Client: My target is bacterial 6-carboxy-5,6,7,8-tetrahydropterin synthase: MSYTIKIRQRFSAAHFLRSYKGKCESIHGHNYIVEVCLRGDKLKKIGLLYDFNEVKEAIKKILPDHQLLNKTLSFNPTCENLARYFYDKLKKNYPVTKVTVWETLDTGAEYEE

My starting nanobody is: QVQLQESGGGLVQAGGSLRLSCAGSGRTSEIFLMAWFRQAPGKEREFVSSIFPGNGYTVYRDSVKGRFTIARDNAANAVYLQMNSLKPEDTAVYYCAAFLDNSNSFYWGQGTQVTVSS

The predicted pose of the binder on its target:
């Protein structure tokens, strides 16, 4: 028997967008949504798995908010790569099971192990 | 919503300078990226320069690096494009654009014409 909690955070960032021919750089912005899933099997006596505000602060600290992702990150900033990057960062201190990154309301990617 | 108004375009001789301005009104506190684009007749609109108001980081198209400078005035909610060493190939309509928190696309100004004569 286990519980899963889900936390969503937003961040805004830009990245280079290449033309169809790949020759011209163009900048494009996204309002990303990051959803983090934590799993555990024991609640604290007040009925919480984790303090949501505490987890939100931890997530906010790793988000590349208001940055140019191609410069700030050492990898191509696709939703897939962002999802894994956030997973790896948060897994160090939290029992993360899944991270989902949406670049629009309609399109996103997730990483789980 | 955000409204953007460009100004400062005109006719200039090659090697000359112009300073474009873009004044914003409305939800300007939510702008996280300001940019200049340009479009010459019969060509696709192309990126020129951008600035992140929050940290001042700037990006330039390679062909304008060292000649153009983007700057902001947060108190006036304005962005400027200083264009030096202008060339005939810089002739275009220049558009100011803004990307806001929680928006899906750029908001565009109406454009200002820049004409560089040889």
């Amino acid at each position: 028997m286990s519980y899963t909690i889900k936390i969503r955070q937003r961040f805004s960032a830009a990245h280079f967008l290449r033309s169809y021919k790949g020759k011209c750089e163009s900048i494009h912005g996204h309002n990303y949504i990051v959803e983090v899933c934590l799993r555990g099997d024991k609640l604290k006596k007040i009925g919480l798995l984790y303090d949501f505000n505490e987890v939100k602060e931890a997530i906010k600290k790793i988000l590349p908010d208001h940055q140019l992702l191609n410069k700030t990150l050492s990898f191509n900033p696709t939703c897939e790569n962002l999802a894994r990057y956030f997973y790896d960062k948060l897994k160090k201190n939290y029992p993360v099971t899944k991270v989902t990154v949406w670049e629009t309301l309609d399109t996103g990617a997730e990483y789980e192990e | 919503q955000v409204q953007l108004q460009e100004s400062g375009g005109g006719l200039v001789q090659a090697g000359g300078s112009l300073r474009l301005s873009c004044a914003g009104s409305g939800r300007t506190s939510e702008i996280f990226l300001m940019a200049w684009f340009r479009q010459a007749p019969g060509k696709e609109r192309e990126f020129v320069s951008s600035i992140f108001p929050g940290n001042g980081y700037t990006v330039y198209r390679d062909s304008v690096k060292g000649r153009f400078t983007i700057a902001r005035d947060n108190a006036a909610n304005a962005v400027y494009l200083q264009m030096n060493s202008l060339k005939p190939e810089d002739t275009a309509v220049y558009y100011c654009a803004a990307f806001l928190d929680n928006s899906n696309s750029f908001y565009w100004g109406q454009g200002t014409q820049v004409t560089v004569s040889s």

Where is the site?

Consultant: It spans target strand residues Arg10, Ser12 to Ala14, Phe16 and Glu25 to Asn31, loop residues Lys23, Cys24 and His66 to Leu68, and helical Lys71. Numbering is sequential along each chain, and every replacement is in the nanobody. All structures and outcomes here are computed, with none measured in an assay.

Client: In CDR3, Leu100 makes a backbone hydrogen bond to target Asn31. What does Leu100Asn do?

Consultant: Predicted binding suffers, and the candidate has no reliable placement. A backbone bond needs no particular side chain, so that contact doesn't explain the loss.

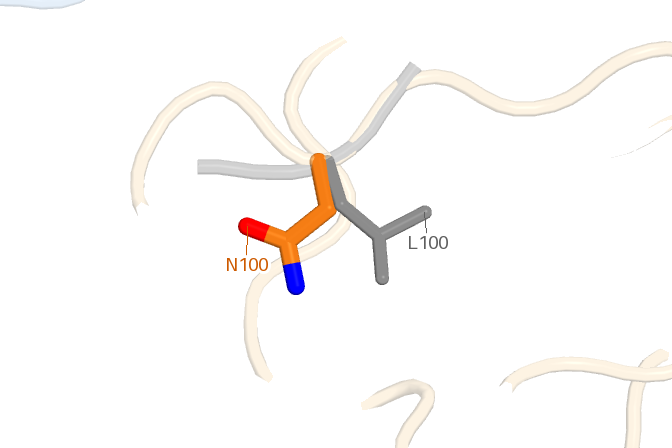
Leu100Asn overlaid on the earlier pose, with old side chain gray, new orange, and no target residues (blue in these close-ups) near enough to draw. Dashes in these pictures mark polar contacts in a single prediction; some don't hold up in repeat predictions, and the text doesn't count them.

Client: Phe32 in CDR1 rests against target Ser12, Ala13, Gly29 and His66, and Phe52 in CDR2 against Ala14, His66, Gln67 and Leu68. How does Phe32Leu+Phe52Trp+Leu100Met rank against the working design, still my starting sequence?

Consultant: The working design is predicted to bind more strongly. The candidate's position is uncertain. Tryptophan may crowd the site, but the replacements can't be judged separately.

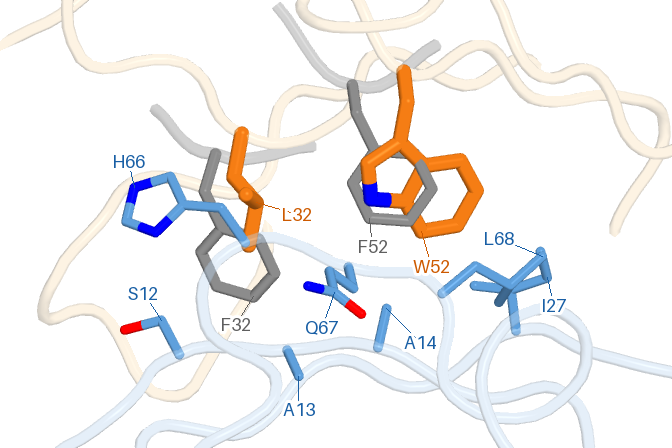
Phe52Trp and Phe32Leu with target Ser12 to Ala14, Ile27 and His66 to Leu68.

Client: Can Phe52Leu alone, at that same contact, out-bind the working design?

Consultant: Yes, in the prediction it can, and it becomes the working design. Leu52 keeps target Gln67 and Leu68, while binder Leu33 gains Ala14 and framework Phe47 gains Glu25 and Ser26. A smaller hydrophobic side chain probably lets these neighbours settle closer.

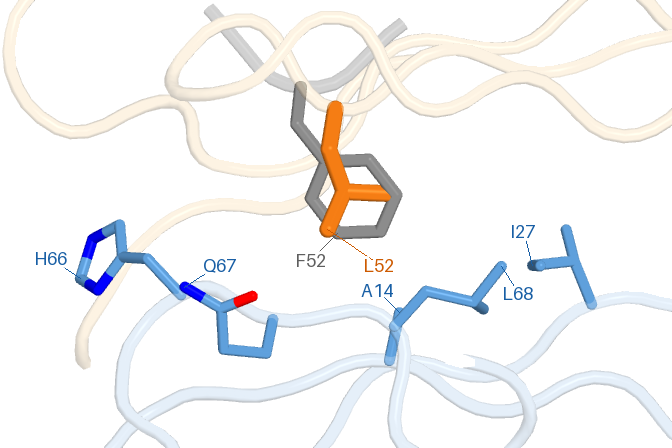
Phe52Leu with target Ala14, Ile27 and His66 to Leu68.

Client: Phe32 now touches target Ser12, Ala13 and His66, and Ser50 in CDR2 touches Ile27. What is the effect of Phe32Leu+Ser50Arg?

Consultant: Predicted binding suffers badly, with no dependable arrangement of the complex. A long, charged arginine may fit poorly against hydrophobic Ile27, though losing the ring at 32 could contribute.

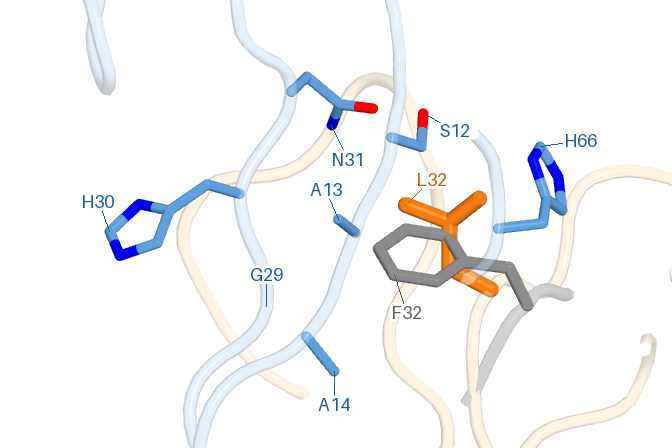
Phe32Leu overlaid on the earlier pose, with target Ser12 to Ala14, Gly29 to Asn31 and His66.

Client: In CDR3, Phe99 lies against target Gly29 and His30, and Phe106 grazes Ile27. Which is stronger, Phe99Tyr+Phe106Leu or the working design?

Consultant: Neither; they look equivalent in the model, so the working design stays. Tyr99 meets target His28 and Gly29, Leu106 makes no lasting contact, and binder Val59 gains Ile27. The ring at 106 seems dispensable, at least in this pairing.

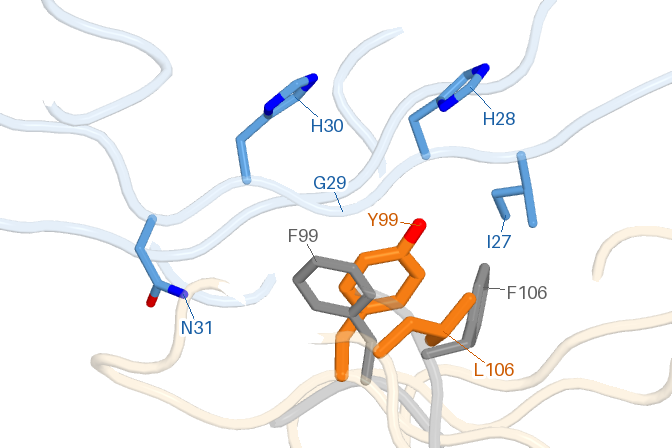
Phe99Tyr and Phe106Leu with target Ile27 to Asn31.

Client: Asn55 in CDR2 brushes target His66 and Gln67, and Asn102 in CDR3 has a backbone bond to Asn31. With Phe32 also changed, can Phe32His+Asn55Asp+Asn102Leu beat the working design?

Consultant: No, it is predicted to fall far short, without a trustworthy fit. A more polar ring at 32 may spoil the packing, but no single cause is isolated.

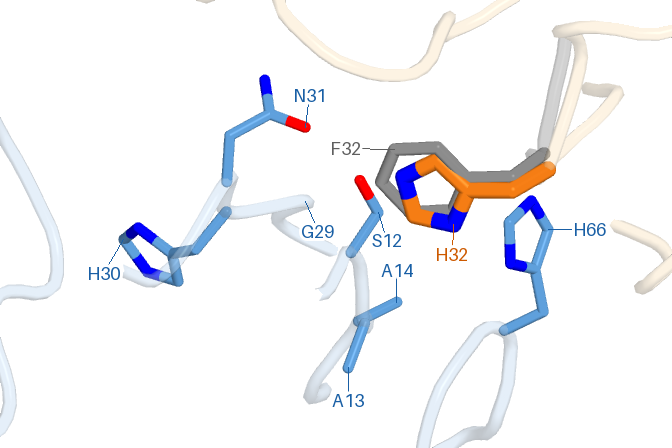
Phe32His with target Ser12 to Ala14, Gly29 to Asn31 and His66.

Client: Gly54 in CDR2 has no consistent contact, and Asn102 has that backbone bond. What does Gly54Glu+Asn102Tyr do?

Consultant: Predicted binding improves, and both are carried forward. Glu54 touches and hydrogen-bonds to target His66, whose backbone binder Asn55 now bonds to. Tyr102 keeps the Asn31 bond and leans on target Arg10, as aromatic rings often do with arginine. Either replacement could be responsible.

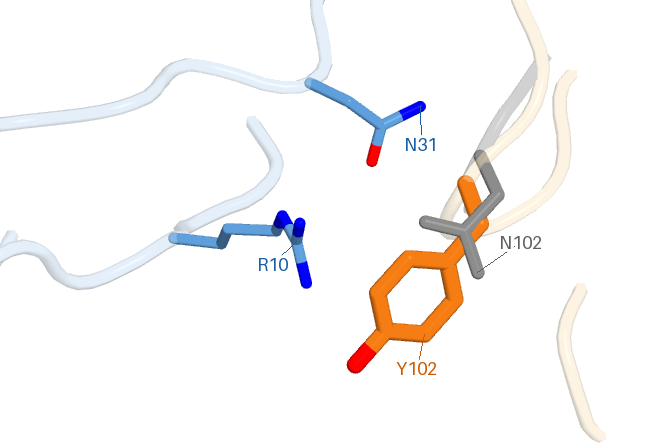
Asn102Tyr with target Arg10 and Asn31.

Client: Tyr57 in CDR2 touches target Lys71, Ser103 in CDR3 has a backbone bond to Asn31, and Phe32 sits as before. How does Phe32Ile+Tyr57Ile+Ser103Pro rank?

Consultant: The working design is predicted to be much stronger, and the candidate cannot be placed reliably. Proline lacks an amide hydrogen and restricts the backbone, so it may disrupt the bonding to Asn31, though it shares suspicion with the other two.

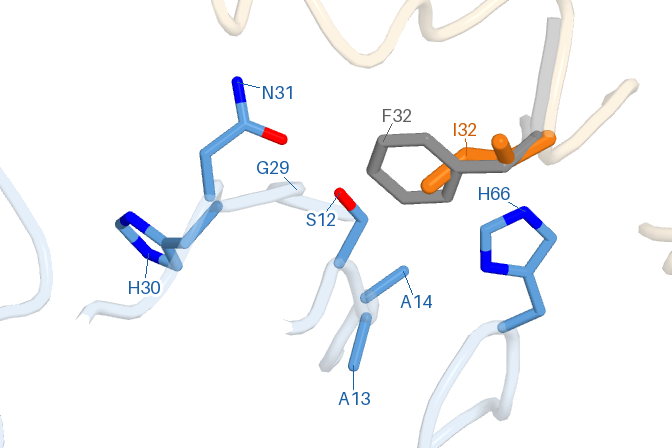
Phe32Ile with target Ser12 to Ala14, Gly29 to Asn31 and His66.

Client: Asn55 bonds to target Gln67 and the His66 backbone, Val59 in CDR2 touches Phe16 and Leu68, and Ser103 bonds to Asn31. Can Asn55Tyr+Val59Trp+Ser103Leu bind more tightly?

Consultant: No, it falls well short in the prediction, with no convincing placement. Every side chain grows, so crowding is plausible, as is the loss of Asn55's hydrogen bonds.

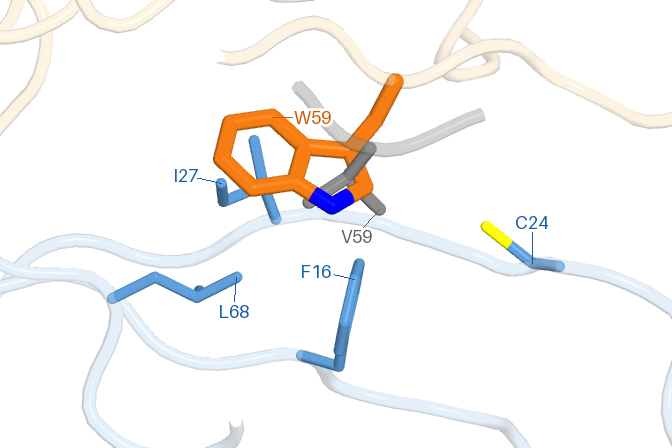
Val59Trp with target Phe16, Cys24, Ile27 and Leu68.

Client: What is the effect of Phe32Tyr alone, where the ring meets target Ser12, Ala13 and His66?

Consultant: Predicted binding suffers severely, and the pose becomes uncertain. Only a hydroxyl is added, which suggests this spot lacks room or a polar partner for it.

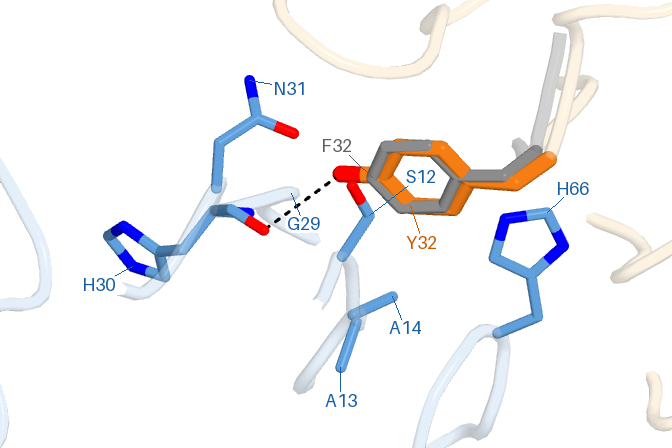
Phe32Tyr with target Ser12 to Ala14, Gly29 to Asn31 and His66.

Client: And at the same spot, how does Phe32Ile rank?

Consultant: The working design is expected to bind more strongly. Ile32 touches the same residues, and binder Asp101 gains backbone bonds to target Arg10 and Ser12. But Glu54, Asn55 and Asp101 lose their hydrogen bonds to target His66. The flat ring may help seat the binder around that histidine.

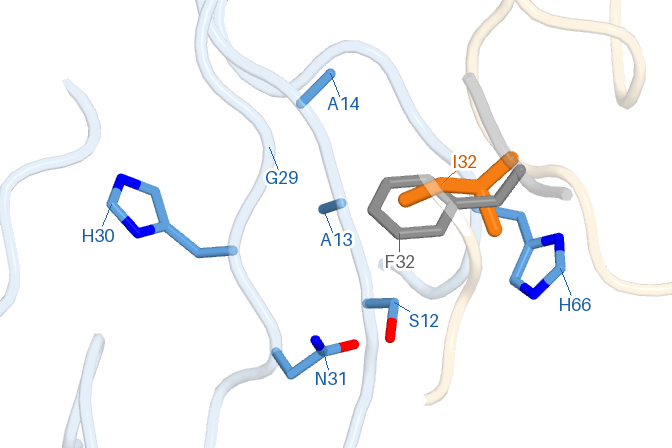
Phe32Ile with target Ser12 to Ala14, Gly29 to Asn31 and His66.

Client: Ser103 has its backbone bond to target Asn31, while neighbouring Asn104 makes no regular contact. Can Ser103Ala+Asn104Thr out-bind the working design?

Consultant: Yes, it is predicted to, and both join the working design. Ala103 keeps the bond, Thr104 makes no persistent contact, and binder Glu54 and Asn55 lose their hydrogen bonds to target His66. The contacts don't account for the gain.

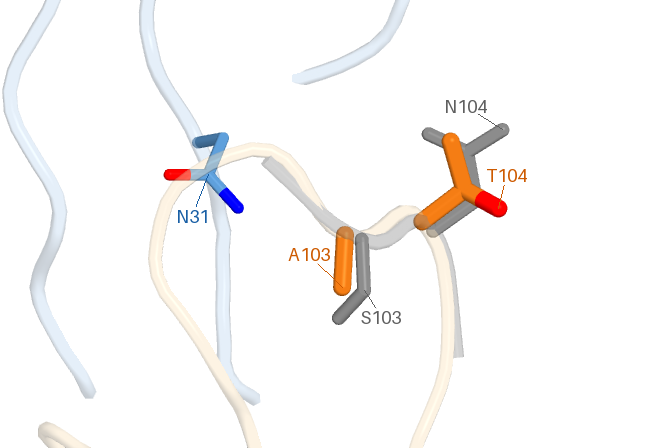
Ser103Ala and Asn104Thr with target Asn31.

Client: Tyr57 touches target Lys71, while Asp101 in CDR3 lies against Arg10 and hydrogen-bonds to Ser12 and His66. What does Tyr57Leu+Asp101Thr do?

Consultant: Modelled binding suffers. Leu57 touches target Leu68 and Lys71, Thr101 only skims Ser12, Asn31 and His66, and binder Asn55 loses its bond to Gln67. Polar contacts disappear with little compensation, which may explain it, though neither replacement is isolated.

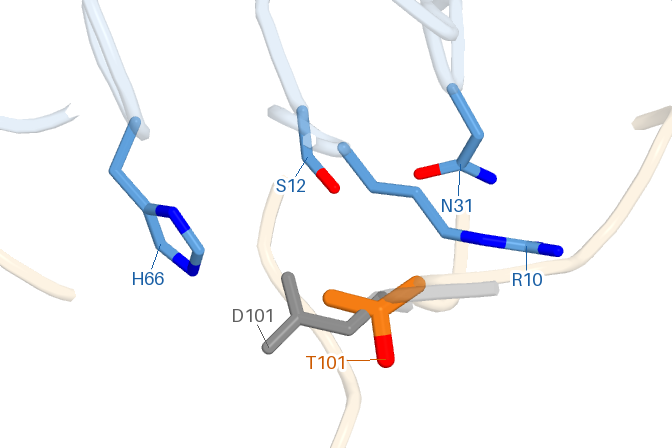
Asp101Thr with target Arg10, Ser12, Asn31 and His66.

Client: Val59 touches target Phe16 and Leu68. Tyr102 both rests on and hydrogen-bonds to Arg10, and has its backbone bond to Asn31. How does Val59Leu+Tyr102Gln rank?

Consultant: The working design is far stronger in the prediction. Leu59 keeps target Phe16 but trades Leu68 for Cys24. Gln102 retains the Arg10 contact and Asn31 bond but loses the hydrogen bond to Arg10, and binder Asp101 stops resting against that arginine. Either patch may fit less well.

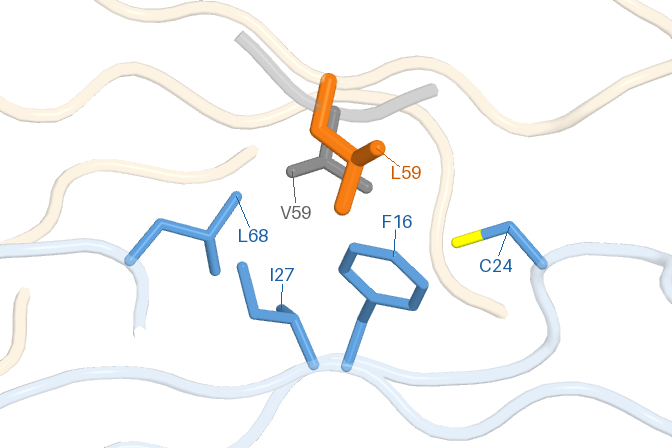
Val59Leu with target Phe16, Cys24, Ile27 and Leu68.

Client: Tyr57 still meets target Lys71, Leu100 bonds to Asn31, and Asp101 engages Arg10, Ser12 and His66. Can Tyr57Asp+Leu100Asn+Asp101Thr beat the working design?

Consultant: Yes, by prediction, and all three are carried forward. Asp57 forms a salt bridge with target Lys71, Asn100 keeps the Asn31 bond, and Thr101 makes backbone bonds to Arg10 and Asn31. Binder Ser50 gains Ile27 and Phe99 gains His30, while Asn55 loses its Gln67 bond and Tyr102 its Arg10 packing and Asn31 bond.

The charge pairing is an attractive explanation, but it isn't isolated. Leu100Asn and Asp101Thr each appear in an earlier weaker candidate, so their surroundings seem to matter.

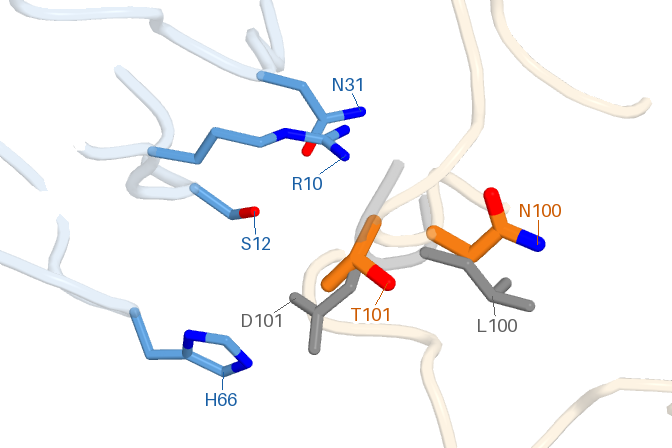
Asp101Thr and Leu100Asn with target Arg10, Ser12, Asn31 and His66.

Client: Leu52 touches target Gln67 and Leu68. What is the effect of Leu52Phe in this background?

Consultant: Predicted binding suffers. Phe52 adds target Ala14 and Ile27, but binder Phe32 loses Gly29, Leu33 loses Ala14 and Phe47 loses Glu25. The larger ring seems to gain contacts at its neighbours' expense.

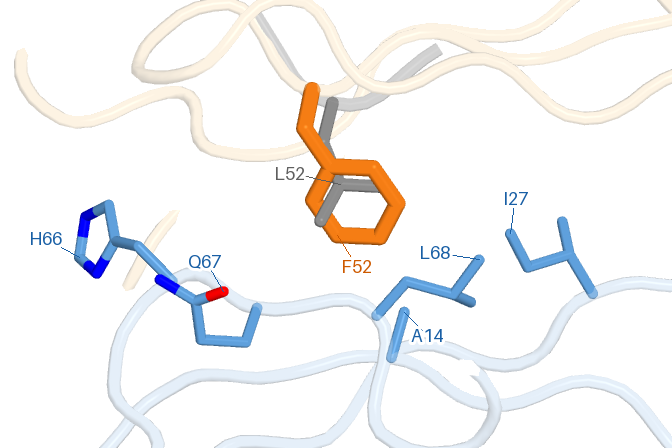
Leu52Phe with target Ala14, Ile27 and His66 to Leu68.

Client: Phe32 currently meets target Ser12, Ala13, Gly29 and His66. How does Phe32Leu alone rank?

Consultant: The working design is predicted to bind more strongly. Leu32 keeps all but Gly29, while binder Leu52 gains target Ala14 and Thr101 gains Ser12. Leucine probably fills this spot less fully than the ring.

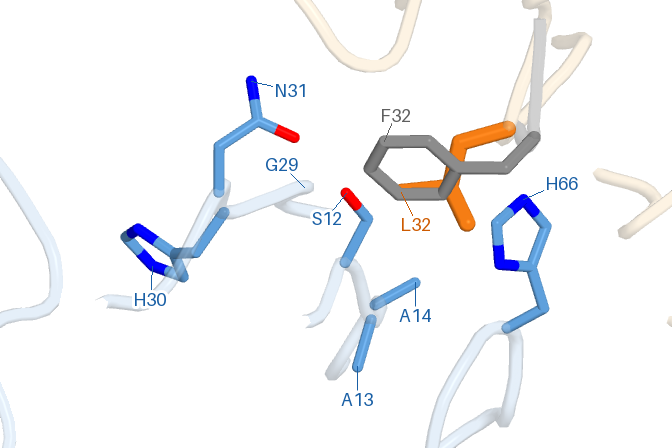
Phe32Leu with target Ser12 to Ala14, Gly29 to Asn31 and His66.

Client: Leu52 sits by target Gln67 and Leu68, and Thr101 has backbone bonds to Arg10 and Asn31. Can Leu52Phe+Thr101Glu out-bind the working design?

Consultant: No, it is predicted to fall short. Glu101 keeps those bonds, and both it and binder Glu54 gain hydrogen bonds to target His66. Phe52 again adds Ala14 and Ile27, while Phe32 loses Gly29, Leu33 loses Ala14 and Val59 loses Phe16. The new bonds apparently don't offset the ring's cost.

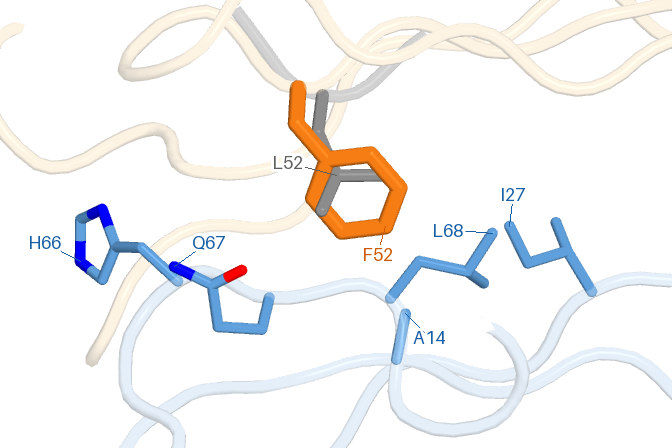
Leu52Phe with target Ala14, Ile27 and His66 to Leu68.

Client: Which design is best overall?

Consultant: The working design, with Phe52Leu+Gly54Glu+Tyr57Asp+Leu100Asn+Asp101Thr+Asn102Tyr+Ser103Ala+Asn104Thr. It is predicted to bind far better than the start, and its modelled interface is confident.

Its sequence is: QVQLQESGGGLVQAGGSLRLSCAGSGRTSEIFLMAWFRQAPGKEREFVSSILPENGDTVYRDSVKGRFTIARDNAANAVYLQMNSLKPEDTAVYYCAAFNTYATSFYWGQGTQVTVSS

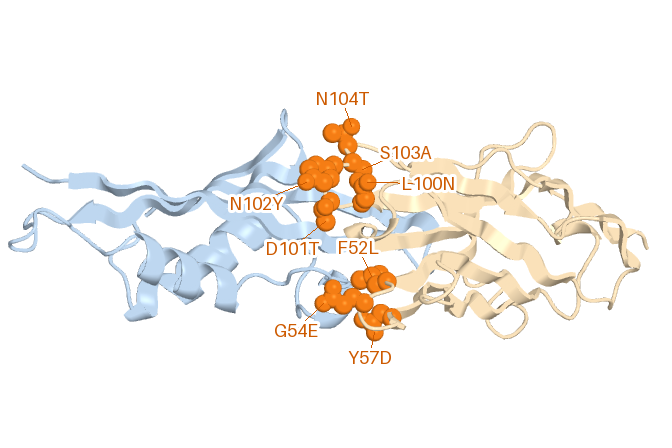
The whole final complex, target pale blue and binder pale orange, with side chains that differ from the start as orange spheres.

Client: What does this target want from a binder?

Consultant: The predictions favor a closely fitted hydrophobic face. The clearest preferences are phenylalanine at binder position 32, against target Ser12, Ala13, Gly29 and His66, and leucine at 52, against Gln67 and Leu68. Binder Leu33, Phe37, Phe47 and Ser50 surround target Ile27, Val59 meets Phe16 and Leu68, and an aromatic ring at 99 covers Gly29.

Around that face, they favor CDR3 backbone bonds from positions 100, 101 and 103 to target Asn31, and from 101 to Arg10. Glu54 beside target His66, Asp57 paired with Lys71, Tyr102 and a small residue at 103 are also favored, though only as parts of combinations.

They argue against tyrosine, isoleucine or leucine at 32 and phenylalanine at 52. Arginine at 50, larger residues at 59 and proline or leucine at 103 are less certain hazards, seen only alongside other replacements.